The target is a STAS domain-containing protein from Nitrobacteraceae.

Target sequence: MVTTSSALNQTPDRLPQLLDIVQAKDLCDSLIFLIAQGPVRLDASDVERMSTPSAQVMLAAGRAADAAGIDFKIVDASEVFRNGLQDLGLRAEFTKWMV

Starting antibody Fv, numbered sequentially along each chain: VH: QVQLQQSGDDLVKPGASVKLSCKASGYTFTRYLMDWIKQRPGQGLEWIGRIIPNNGGTYYNEIFKGKATLTVDISSSTAYIQLSSLSSEDSAVYFCARINILLRTLDYWGQGTSVTVSS VL: DIQMTQSPASLSASVGETVTITCRTSGDVYGRLAWYQQKQGKSPQLLVYNANRLADGVPSRFSGSGSVTQYTLKISSLQPEDFGNYYCQHLTSLSTTFGGGTKVEIK

This is the structural model for those sequences.
Amino acid sequence: MVTTSSALNQTPDRLPQLLDIVQAKDLCDSLIFLIAQGPVRLDASDVERMSTPSAQVMLAAGRAADAAGIDFKIVDASEVFRNGLQDLGLRAEFTKWMV
Amino acid sequence: QVQLQQSGDDLVKPGASVKLSCKASGYTFTRYLMDWIKQRPGQGLEWIGRIIPNNGGTYYNEIFKGKATLTVDISSSTAYIQLSSLSSEDSAVYFCARINILLRTLDYWGQGTSVTVSS
Amino acid sequence: DIQMTQSPASLSASVGETVTITCRTSGDVYGRLAWYQQKQGKSPQLLVYNANRLADGVPSRFSGSGSVTQYTLKISSLQPEDFGNYYCQHLTSLSTTFGGGTKVEIK
């Protein structure tokens, strides 16, 4: 368990370009795996589309990481990623994970 | 620099077993799943199985159950495949490859290990 | 399990030609399809992921397309270094499946 490490010390895991409805289940499965391995650092620079289900998966993942004491960060977020969170009213919820 | 360094080629007798290694460097070994792939001379790529280094969990292609056994040694960042009851059909190049789970790809591959089963 | 059928199994082409390789899947893979290049005696290398995204460092003459059950890899203006074998691939949390491969040879 990597409970004392910071996610900022890791090579980011790049998010896929499309975080649409179809991708939400795969995203959920992938984030569960990553959180189980320790600190998570996600590169959101390539994100071109984000659906409500995928945004909810990301929110749930961040909350699960916090509850488990696992560092969780989203870096280099694209304009689409940030605007998608804003449009869904989730920008404030994500502020603590975004760098 | 991510690197998967595989063990040297082997010449083995029919009926024997062989254990091949894949040493990972340049990344945190337990954070990535790993696949093993077989390629016979002049043939395509054939998935053998997958290992989860963090807990040793495995998934196998049905046709390799009983033939292949995947393990890891976390302390040395090394994955292993053991092939049992070798026959000529097991003569092949064996690759390890790291999984990029978010993109669903095999992003880094070992150089391959050639196993030749003599008659 | 998703079955993947590549066509053609082989093709011959001259430098400068455009070639197209097809991968058909037995069920919808939702664009989660990758393409690999393998030169003789070497390990496969990722070319395309998510059906149409080029991996880092891959020349723009390579392009991927497709949806649902039919995907293509296009190589425009074929170069001498492009001869070799090409494989499509689908990867799930439980398994990996490869297409049968396409050998691209110099005419």
């Amino acid at each position: 368990m990597v409970t004392t490490s910071s996610a900022l010390n890791q090579t980011p895991d790049r998010l896929p370009q499309l975080l649409d409805i179809v991708q939400a289940k795969d995203l959920c499965d992938s984030l569960i795996f990553l959180i189980a391995q320790g600190p998570v650092r996600l590169d959101a620079s390539d994100v071109e589309r984000m659906s409500t289900p995928s945004a909810q998966v990301m929110l749930a993942a961040g909350r699960a990481a916090d509850a488990a004491g696992i560092d969780f960060k989203i870096v280099d977020a694209s304009e689409v990623f940030r605007n998608g969170l804003q449009d869904l009213g989730l920008r404030a919820e994500f502020t603590k994970w975004m760098v | 620099q991510v690197q998967l360094q595989q063990s040297g080629d082997d010449l083995v007798k029919p009926g024997a077993s062989v254990k091949l290694s894949c040493k990972a460097s340049g990344y945190t070994f337990t954070r990535y799943l790993m696949d093993w792939i077989k390629q016979r001379p002049g043939q395509g790529l054939e998935w053998i199985g997958r290992i989860i280094p963090n807990n040793g969990g495995t998934y196998y292609n049905e046709i390799f159950k009983g033939k292949a056994t995947l393990t890891v040694d976390i302390s040395s960042s090394t994955a292993y495949i053991q092939l049992s009851s070798l026959s000529s059909e097991d003569s092949a190049v064996y690759f390890c490859a790291r999984i990029n789970i978010l993109l669903r790809t095999l992003d880094y591959w070992g150089q391959g290990t050639s196993v030749t089963v003599s008659s | 399990d998703i079955q993947m059928t590549q066509s053609p199994a082989s093709l011959s082409a001259s430098v400068g030609e455009t070639v197209t390789i097809t991968c058909r899947t037995s069920g919808d893979v939702y664009g989660r399809l990758a393409w690999y290049q393998q030169k003789q005696g070497k390990s496969p290398q990722l070319l395309v992921y998510n059906a149409n995204r080029l991996a880092d460092g891959v020349p723009s003459r390579f392009s991927g397309s497709g949806s649902v059950t039919q995907y293509t890899l296009k190589i425009s203006s074929l170069q001498p270094e492009d001869f070799g074998n090409y494989y499509c691939q689908h990867l799930t949390s439980l398994s990996t499946t490869f297409g049968g491969g396409t050998k691209v040879e110099i005419k």

Nothing here is measured: the structures are computed, and each change in binding reflects how a prediction model judges that variant's interface.

Problem: With the starting design as the baseline, the first round tries heavy Arg31→Gly in CDR-H1. The arginine forms a salt bridge with target Asp13, rests against Gln37 and hydrogen bonds to the backbone of Pro39. What happens when the side chain goes?

Solution: The variant ranks far worse, and Arg31 stays. The model cannot place the antibody reliably, so no new contacts can be read. Glycine has neither charge nor reach, and probably removes an anchor that spans separate parts of the target.

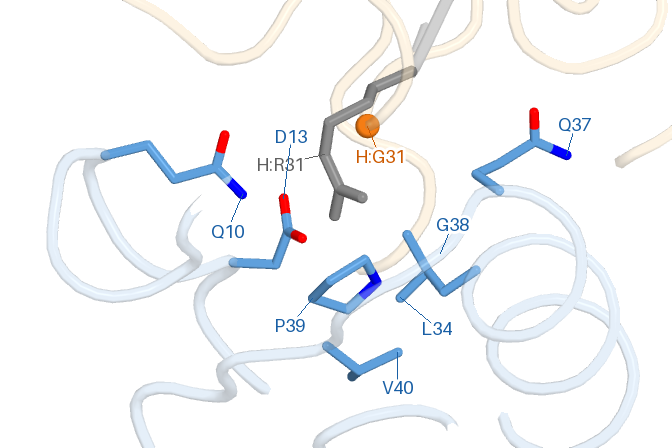
Heavy Arg31→Gly near target Asp13, Gln37 and Pro39, with the old side chain gray, the new one orange and target residues blue. Throughout, dashed lines are the polar contacts of just the one model drawn; the text counts only contacts that most of the models share.

Problem: Heavy Ile52, in CDR-H2, only grazes target Phe33. What does Ile52→Leu do?

Solution: Predicted binding is about the same, so the baseline stands. Leucine finds no lasting contact with the target, and there was apparently little to lose.

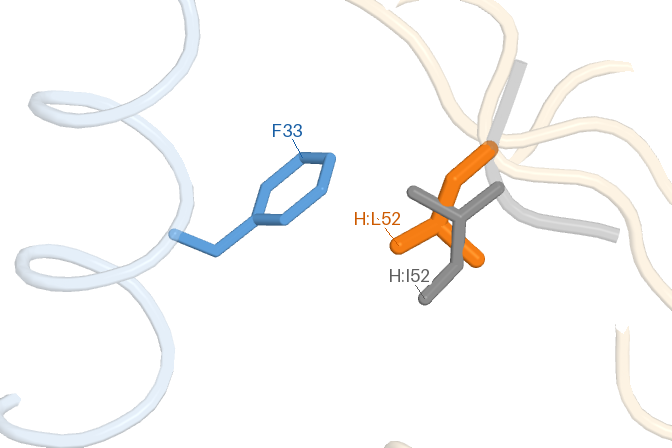
Heavy Ile52→Leu beside target Phe33.

Problem: Light Arg53, in CDR-L2, lies against target Gln17 and forms a salt bridge with Glu48. How does Arg53→Ser fare?

Solution: By the model, it is less likely to bind, and it is dropped. Its position on the target is uncertain, but a short, neutral serine presumably can neither cover Gln17 nor offset the charge of Glu48.

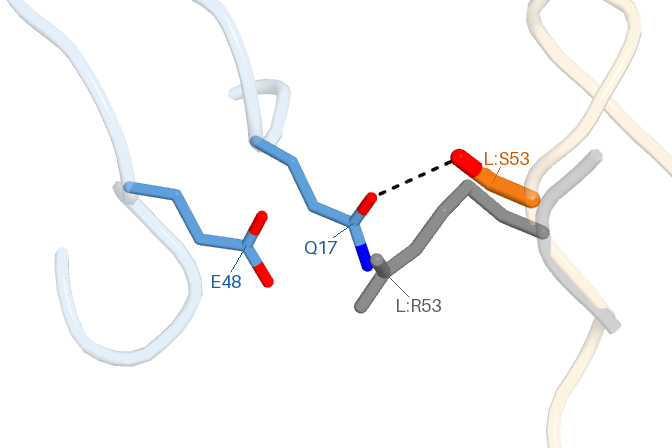
Light Arg53→Ser with target Gln17 and Glu48.

Problem: Heavy Asn54, in CDR-H2, touches and hydrogen bonds to Gln37 on a target helix. What follows from Asn54→Ser?

Solution: This substitution is expected to enhance affinity and enters the baseline. Serine keeps the hydrogen bond while giving up the packing. A smaller polar group may sit more comfortably here, though the contacts show no gain.

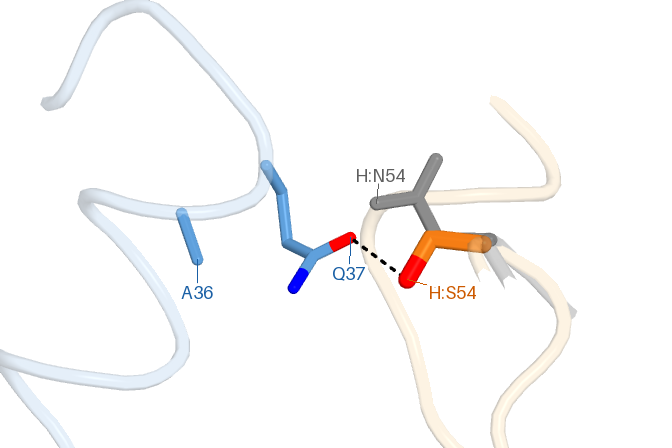
Heavy Asn54→Ser beside target Ala36 and Gln37.

Problem: Light Arg32, in CDR-L1, now hydrogen bonds to target Gln23 and forms a salt bridge with Asp26. What is the effect of Arg32→Gln?

Solution: The ranking hardly moves, and arginine is retained. Glutamine only brushes those residues, while heavy Ile101 gains contact with target Phe33. The salt bridge seems dispensable, perhaps because heavy Arg104 also lies at Asp26.

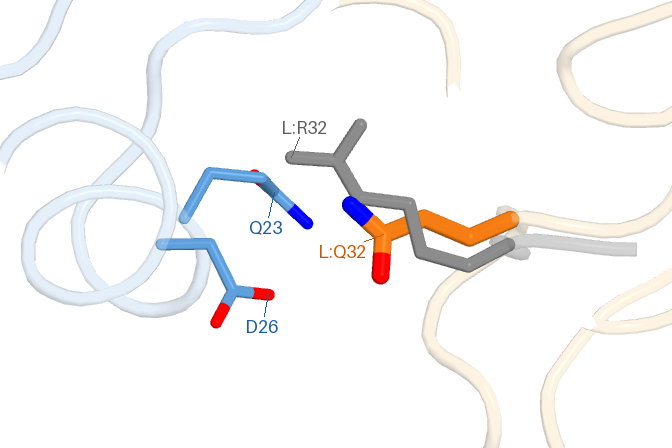
Light Arg32→Gln with target Gln23 and Asp26.

Problem: Heavy Leu102, in CDR-H3, nestles among target Asp13, Leu15, Ser30 and Leu34, where a loop meets a helix. How does this site respond to Leu102→Trp?

Solution: The variant is a far poorer predicted binder and is discarded. No dependable complex emerges. Tryptophan is hydrophobic too, but its rigid double ring probably does not fit the space that leucine fills.

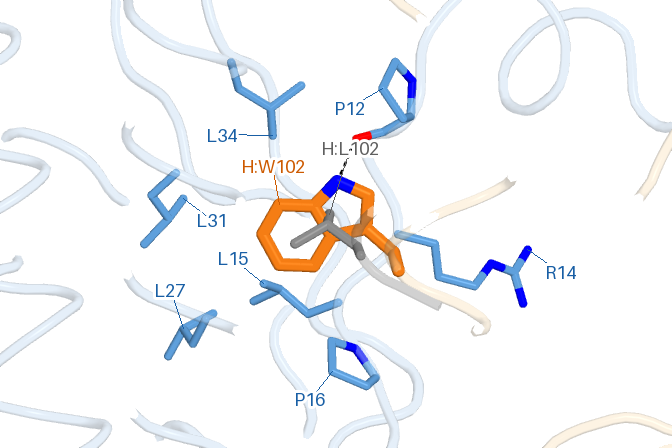
Heavy Leu102→Trp among target Leu15, Pro16, Leu27, Leu31 and Leu34.

Problem: Its neighbour, heavy Leu103, sits against Pro16 in the target loop. What comes of Leu103→Thr?

Solution: The model finds it far less likely to bind, so leucine stays. The binding arrangement becomes uncertain. Proline's ring offers a nonpolar surface, which the shorter, more polar threonine likely covers poorly.

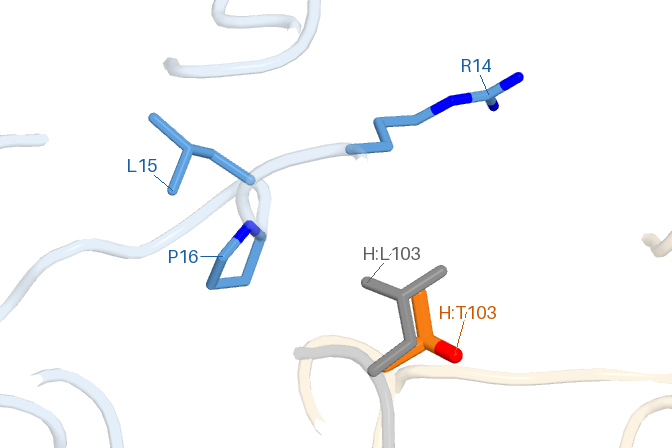
Heavy Leu103→Thr beside target Arg14, Leu15 and Pro16.

Problem: This round returns to heavy Leu102 and its contacts with target Asp13, Leu15, Ser30 and Leu34. What about Leu102→Ile?

Solution: It ranks far worse and is set aside, again without a trustworthy placement. Isoleucine matches leucine in size but branches closer to the backbone. Together with the tryptophan result, this suggests that the site selects for shape as well as hydrophobicity.

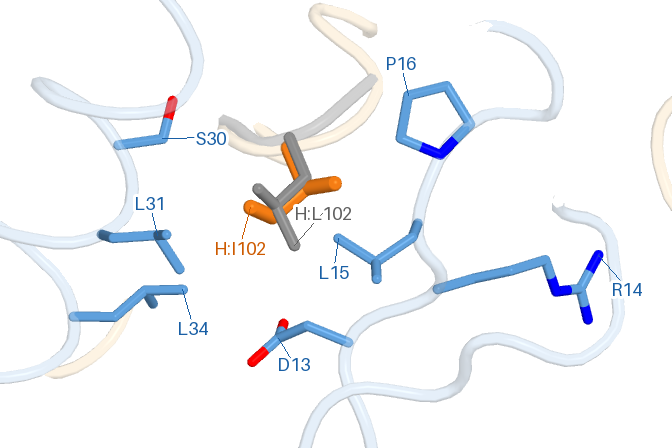
Heavy Leu102→Ile among target Asp13, Leu15, Ser30 and Leu34.

Problem: Light Arg32 still engages target Gln23 and Asp26. Where does Arg32→Asn leave the design?

Solution: It ranks about level with the baseline, which is kept. Asparagine holds the hydrogen bond to Gln23 but lacks the salt bridge. Heavy Ile101, Leu102 and Arg104 lose their contacts with target Ser30, while Ile101 picks up Phe33 and Leu102 picks up Arg14. As with glutamine, the charge appears optional.

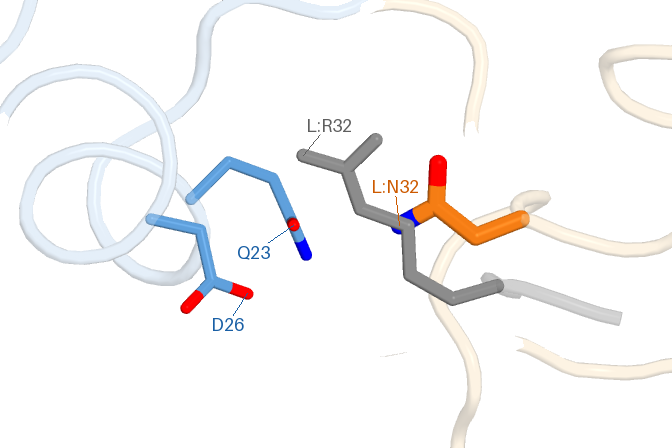
Light Arg32→Asn with target Gln23 and Asp26.

Problem: Heavy Ile101, in CDR-H3, lies against target Ser30 and Leu34, and its backbone hydrogen bonds to Ser30. What does Ile101→Asn bring?

Solution: It is expected to hurt binding and is not kept. Asparagine just skims Ser30 and Phe33. Heavy Leu102 also loses Ser30, and light Tyr30 and Arg32 lose hydrogen bonds to target Gln23. A polar amide probably suits this largely hydrophobic helix face poorly, unsettling contacts farther along it.

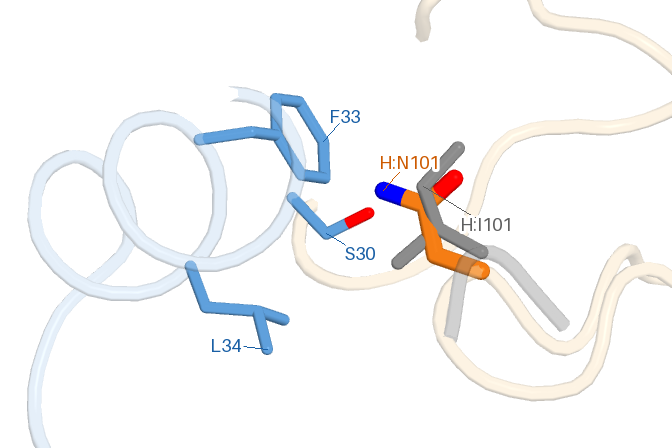
Heavy Ile101→Asn against target Ser30, Phe33 and Leu34.

Problem: Light Gly31, in CDR-L1, has no consistent contact with the target. How does the model receive Gly31→Tyr?

Solution: The variant is a better predicted binder and becomes the baseline. Tyrosine settles against target Leu18, plausibly covering nonpolar surface that glycine left unused. Heavy Ile101 gains target Phe33, and light Asn52 gains a hydrogen bond to Gln17. The improvement comes despite the loss of the heavy Ser54 hydrogen bond to Gln37, the Ile101 backbone bond to Ser30 and the Leu102 contact with Leu15.

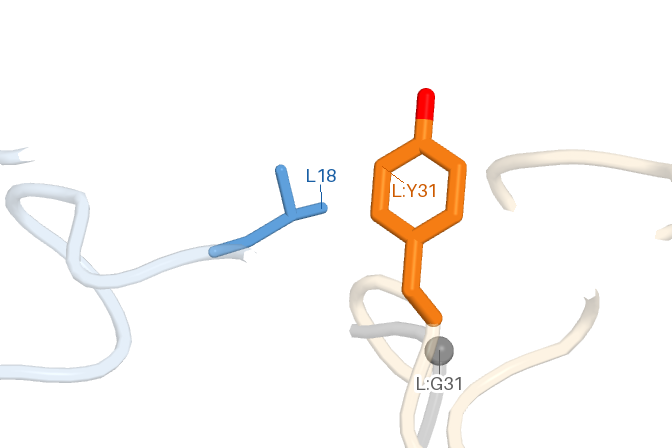
Light Gly31→Tyr beside target Leu18.

Problem: Heavy Arg104, in CDR-H3, now rests against target Asp26 and forms a salt bridge with it. What does Arg104→Lys change?

Solution: It ranks better, and lysine joins the baseline. The salt bridge survives, while the packing against Asp26 goes, as does the contact of heavy Leu102 with target Ser30. Lysine may deliver the charge with less crowding, but the contacts alone do not explain the gain.

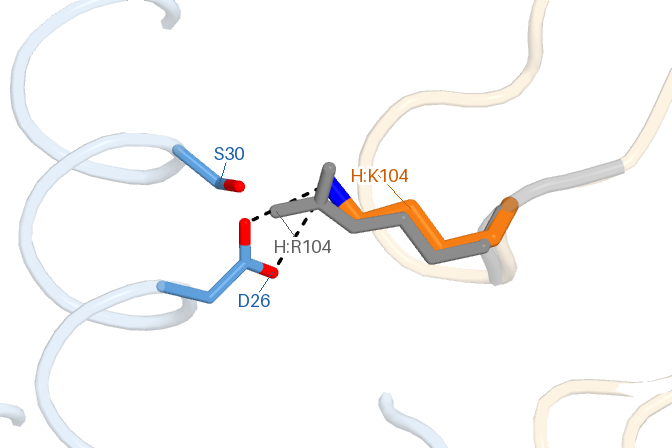
Heavy Arg104→Lys with target Asp26 and Ser30.

Problem: In this baseline, heavy Leu103 touches both Arg14 and Pro16 of the target. How does Leu103→Thr do in the new setting?

Solution: Once more it is a far poorer predicted binder and is rejected. Threonine makes only glancing contact with Arg14 and loses Pro16, supporting the idea that this position needs leucine's nonpolar reach.

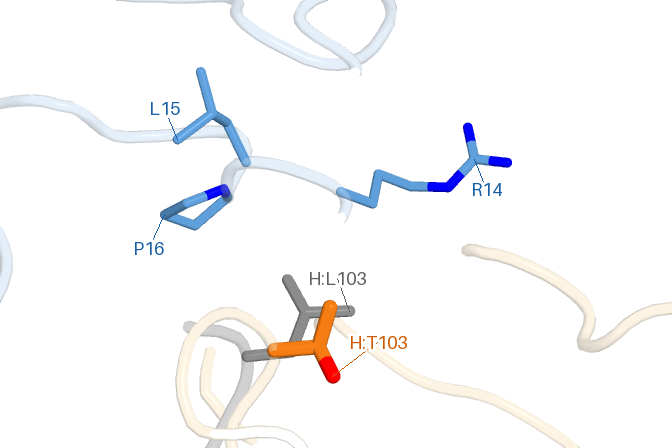
Heavy Leu103→Thr near target Arg14, Leu15 and Pro16.

Problem: Heavy Ser54 by now only brushes target Phe33 and Gln37. What is the result of Ser54→Glu?

Solution: The substitution is expected to reduce affinity, so serine remains. Glutamate does press against Gln37, but it brings a charge with no salt bridge to offset it. Since serine also outranks asparagine, a small neutral residue seems to suit this spot.

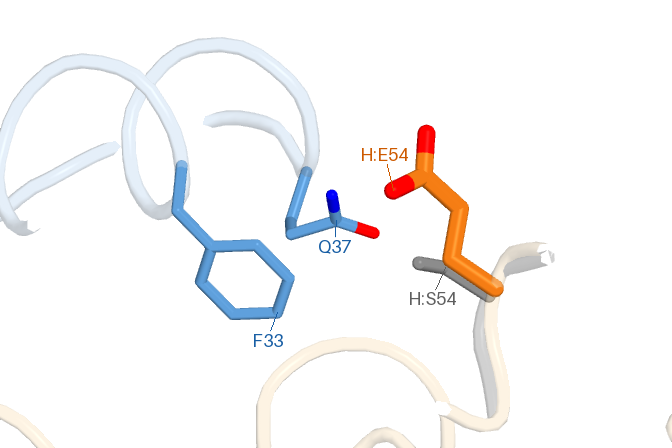
Heavy Ser54→Glu with target Phe33 and Gln37.

Problem: Light Tyr30, in CDR-L1, leans on Val22 in a target helix. How does Tyr30→Trp compare?

Solution: It ranks worse and is left behind. Tryptophan keeps the Val22 contact and even adds a backbone hydrogen bond with target Gln23, so the contacts do not account for the decline. The larger ring may fit less easily.

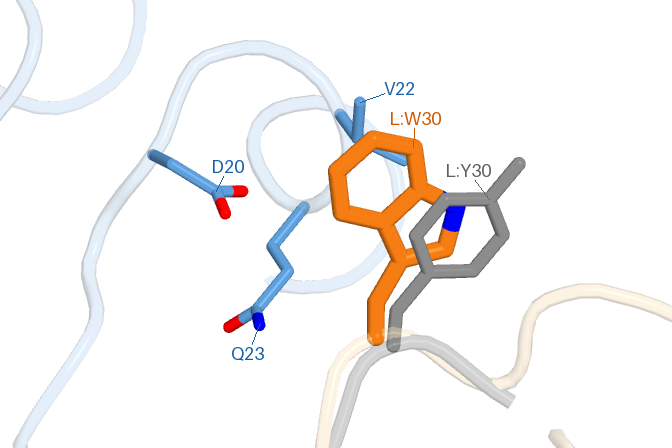
Light Tyr30→Trp near target Asp20, Val22 and Gln23.

Problem: Light Asp56, in CDR-L2, forms a salt bridge with target Arg14. What happens with Asp56→Glu?

Solution: Predicted affinity is essentially unchanged, and aspartate stays. Glutamate makes no stable contact, and the framework residue light Tyr49 loses its hydrogen bond to Arg14. These polar links probably contribute little, as is common where water competes for them.

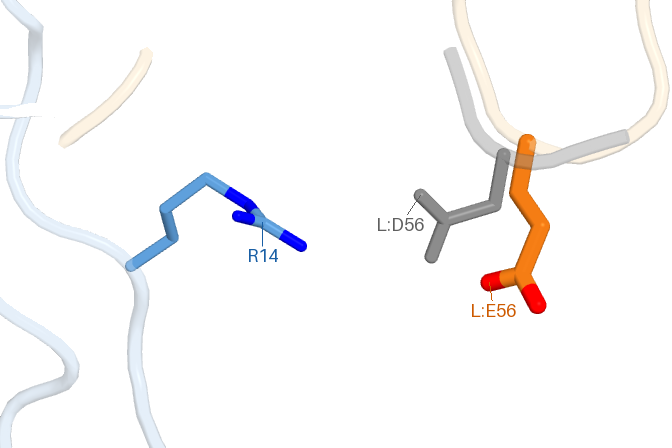
Light Asp56→Glu near target Arg14.

Problem: Light Tyr31 lies on target Leu18. What does Tyr31→Trp do there?

Solution: By the model, the variant is about as likely to bind, so tyrosine is kept. Tryptophan covers Leu18 as well. Either aromatic ring seems sufficient, with no reward for the extra size.

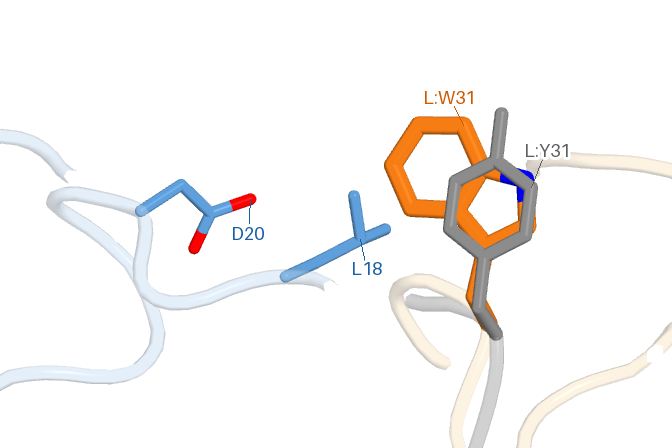
Light Tyr31→Trp beside target Leu18 and Asp20.

Problem: Heavy Thr30, in CDR-H1, makes only faint contact with target Phe33 and Gln37. Does Thr30→Ile matter?

Solution: The ranking stays about where it was, and the baseline holds. Isoleucine touches the same residues just as lightly, probably sitting too far out for its hydrophobicity to count.

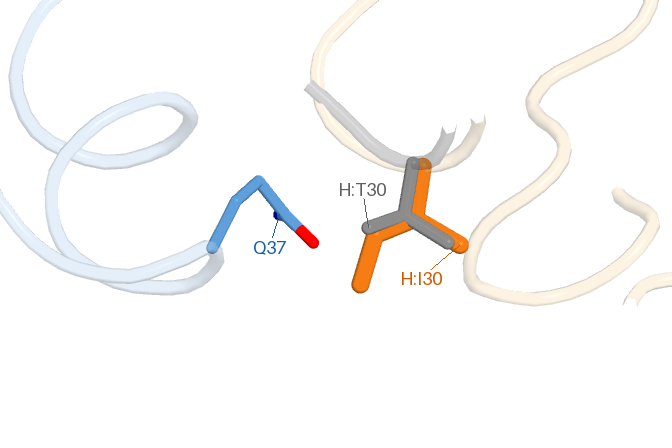
Heavy Thr30→Ile near target Gln37.

The best design carries heavy Asn54→Ser, light Gly31→Tyr and heavy Arg104→Lys. It ranks far better than the start, and its interface is predicted with confidence.

Final sequence: VH: QVQLQQSGDDLVKPGASVKLSCKASGYTFTRYLMDWIKQRPGQGLEWIGRIIPSNGGTYYNEIFKGKATLTVDISSSTAYIQLSSLSSEDSAVYFCARINILLKTLDYWGQGTSVTVSS VL: DIQMTQSPASLSASVGETVTITCRTSGDVYYRLAWYQQKQGKSPQLLVYNANRLADGVPSRFSGSGSVTQYTLKISSLQPEDFGNYYCQHLTSLSTTFGGGTKVEIK

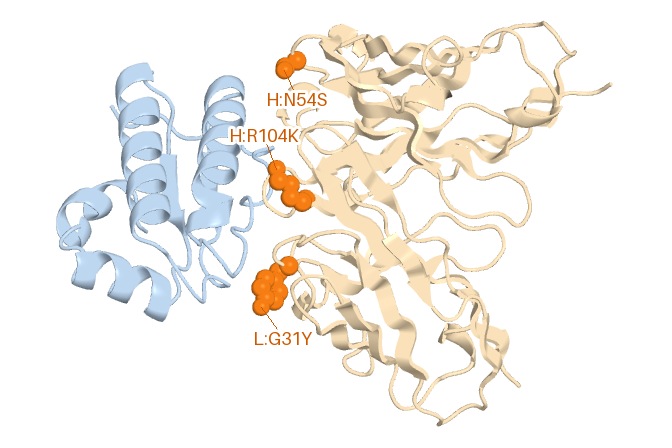
The final complex, with the target pale blue, the binder pale orange and the side chains that differ from the start as orange spheres.

Against this target, the predictions favor a hydrophobic CDR-H3 tip: heavy Ile101 on target Ser30, Phe33 and Leu34, heavy Leu102 by Asp13 and Leu34, and heavy Leu103 on Arg14 and Pro16. Around it they favor positive side chains facing the target's acids, with heavy Arg31 at Asp13, heavy Lys104 at Asp26 and light Arg53 at Glu48. They also favor an aromatic ring at light 31 over target Leu18, tyrosine at light 30 on Val22 and a small, neutral serine at heavy 54. Heavy 30 and 52 and light 32 and 56 tolerate the substitutions tried without gaining from them.

The changes to avoid, by the model, are polar residues at heavy 101 or 103, a different shape at heavy 102, cutting back heavy Arg31 or light Arg53, glutamate at heavy 54 and tryptophan at light 30.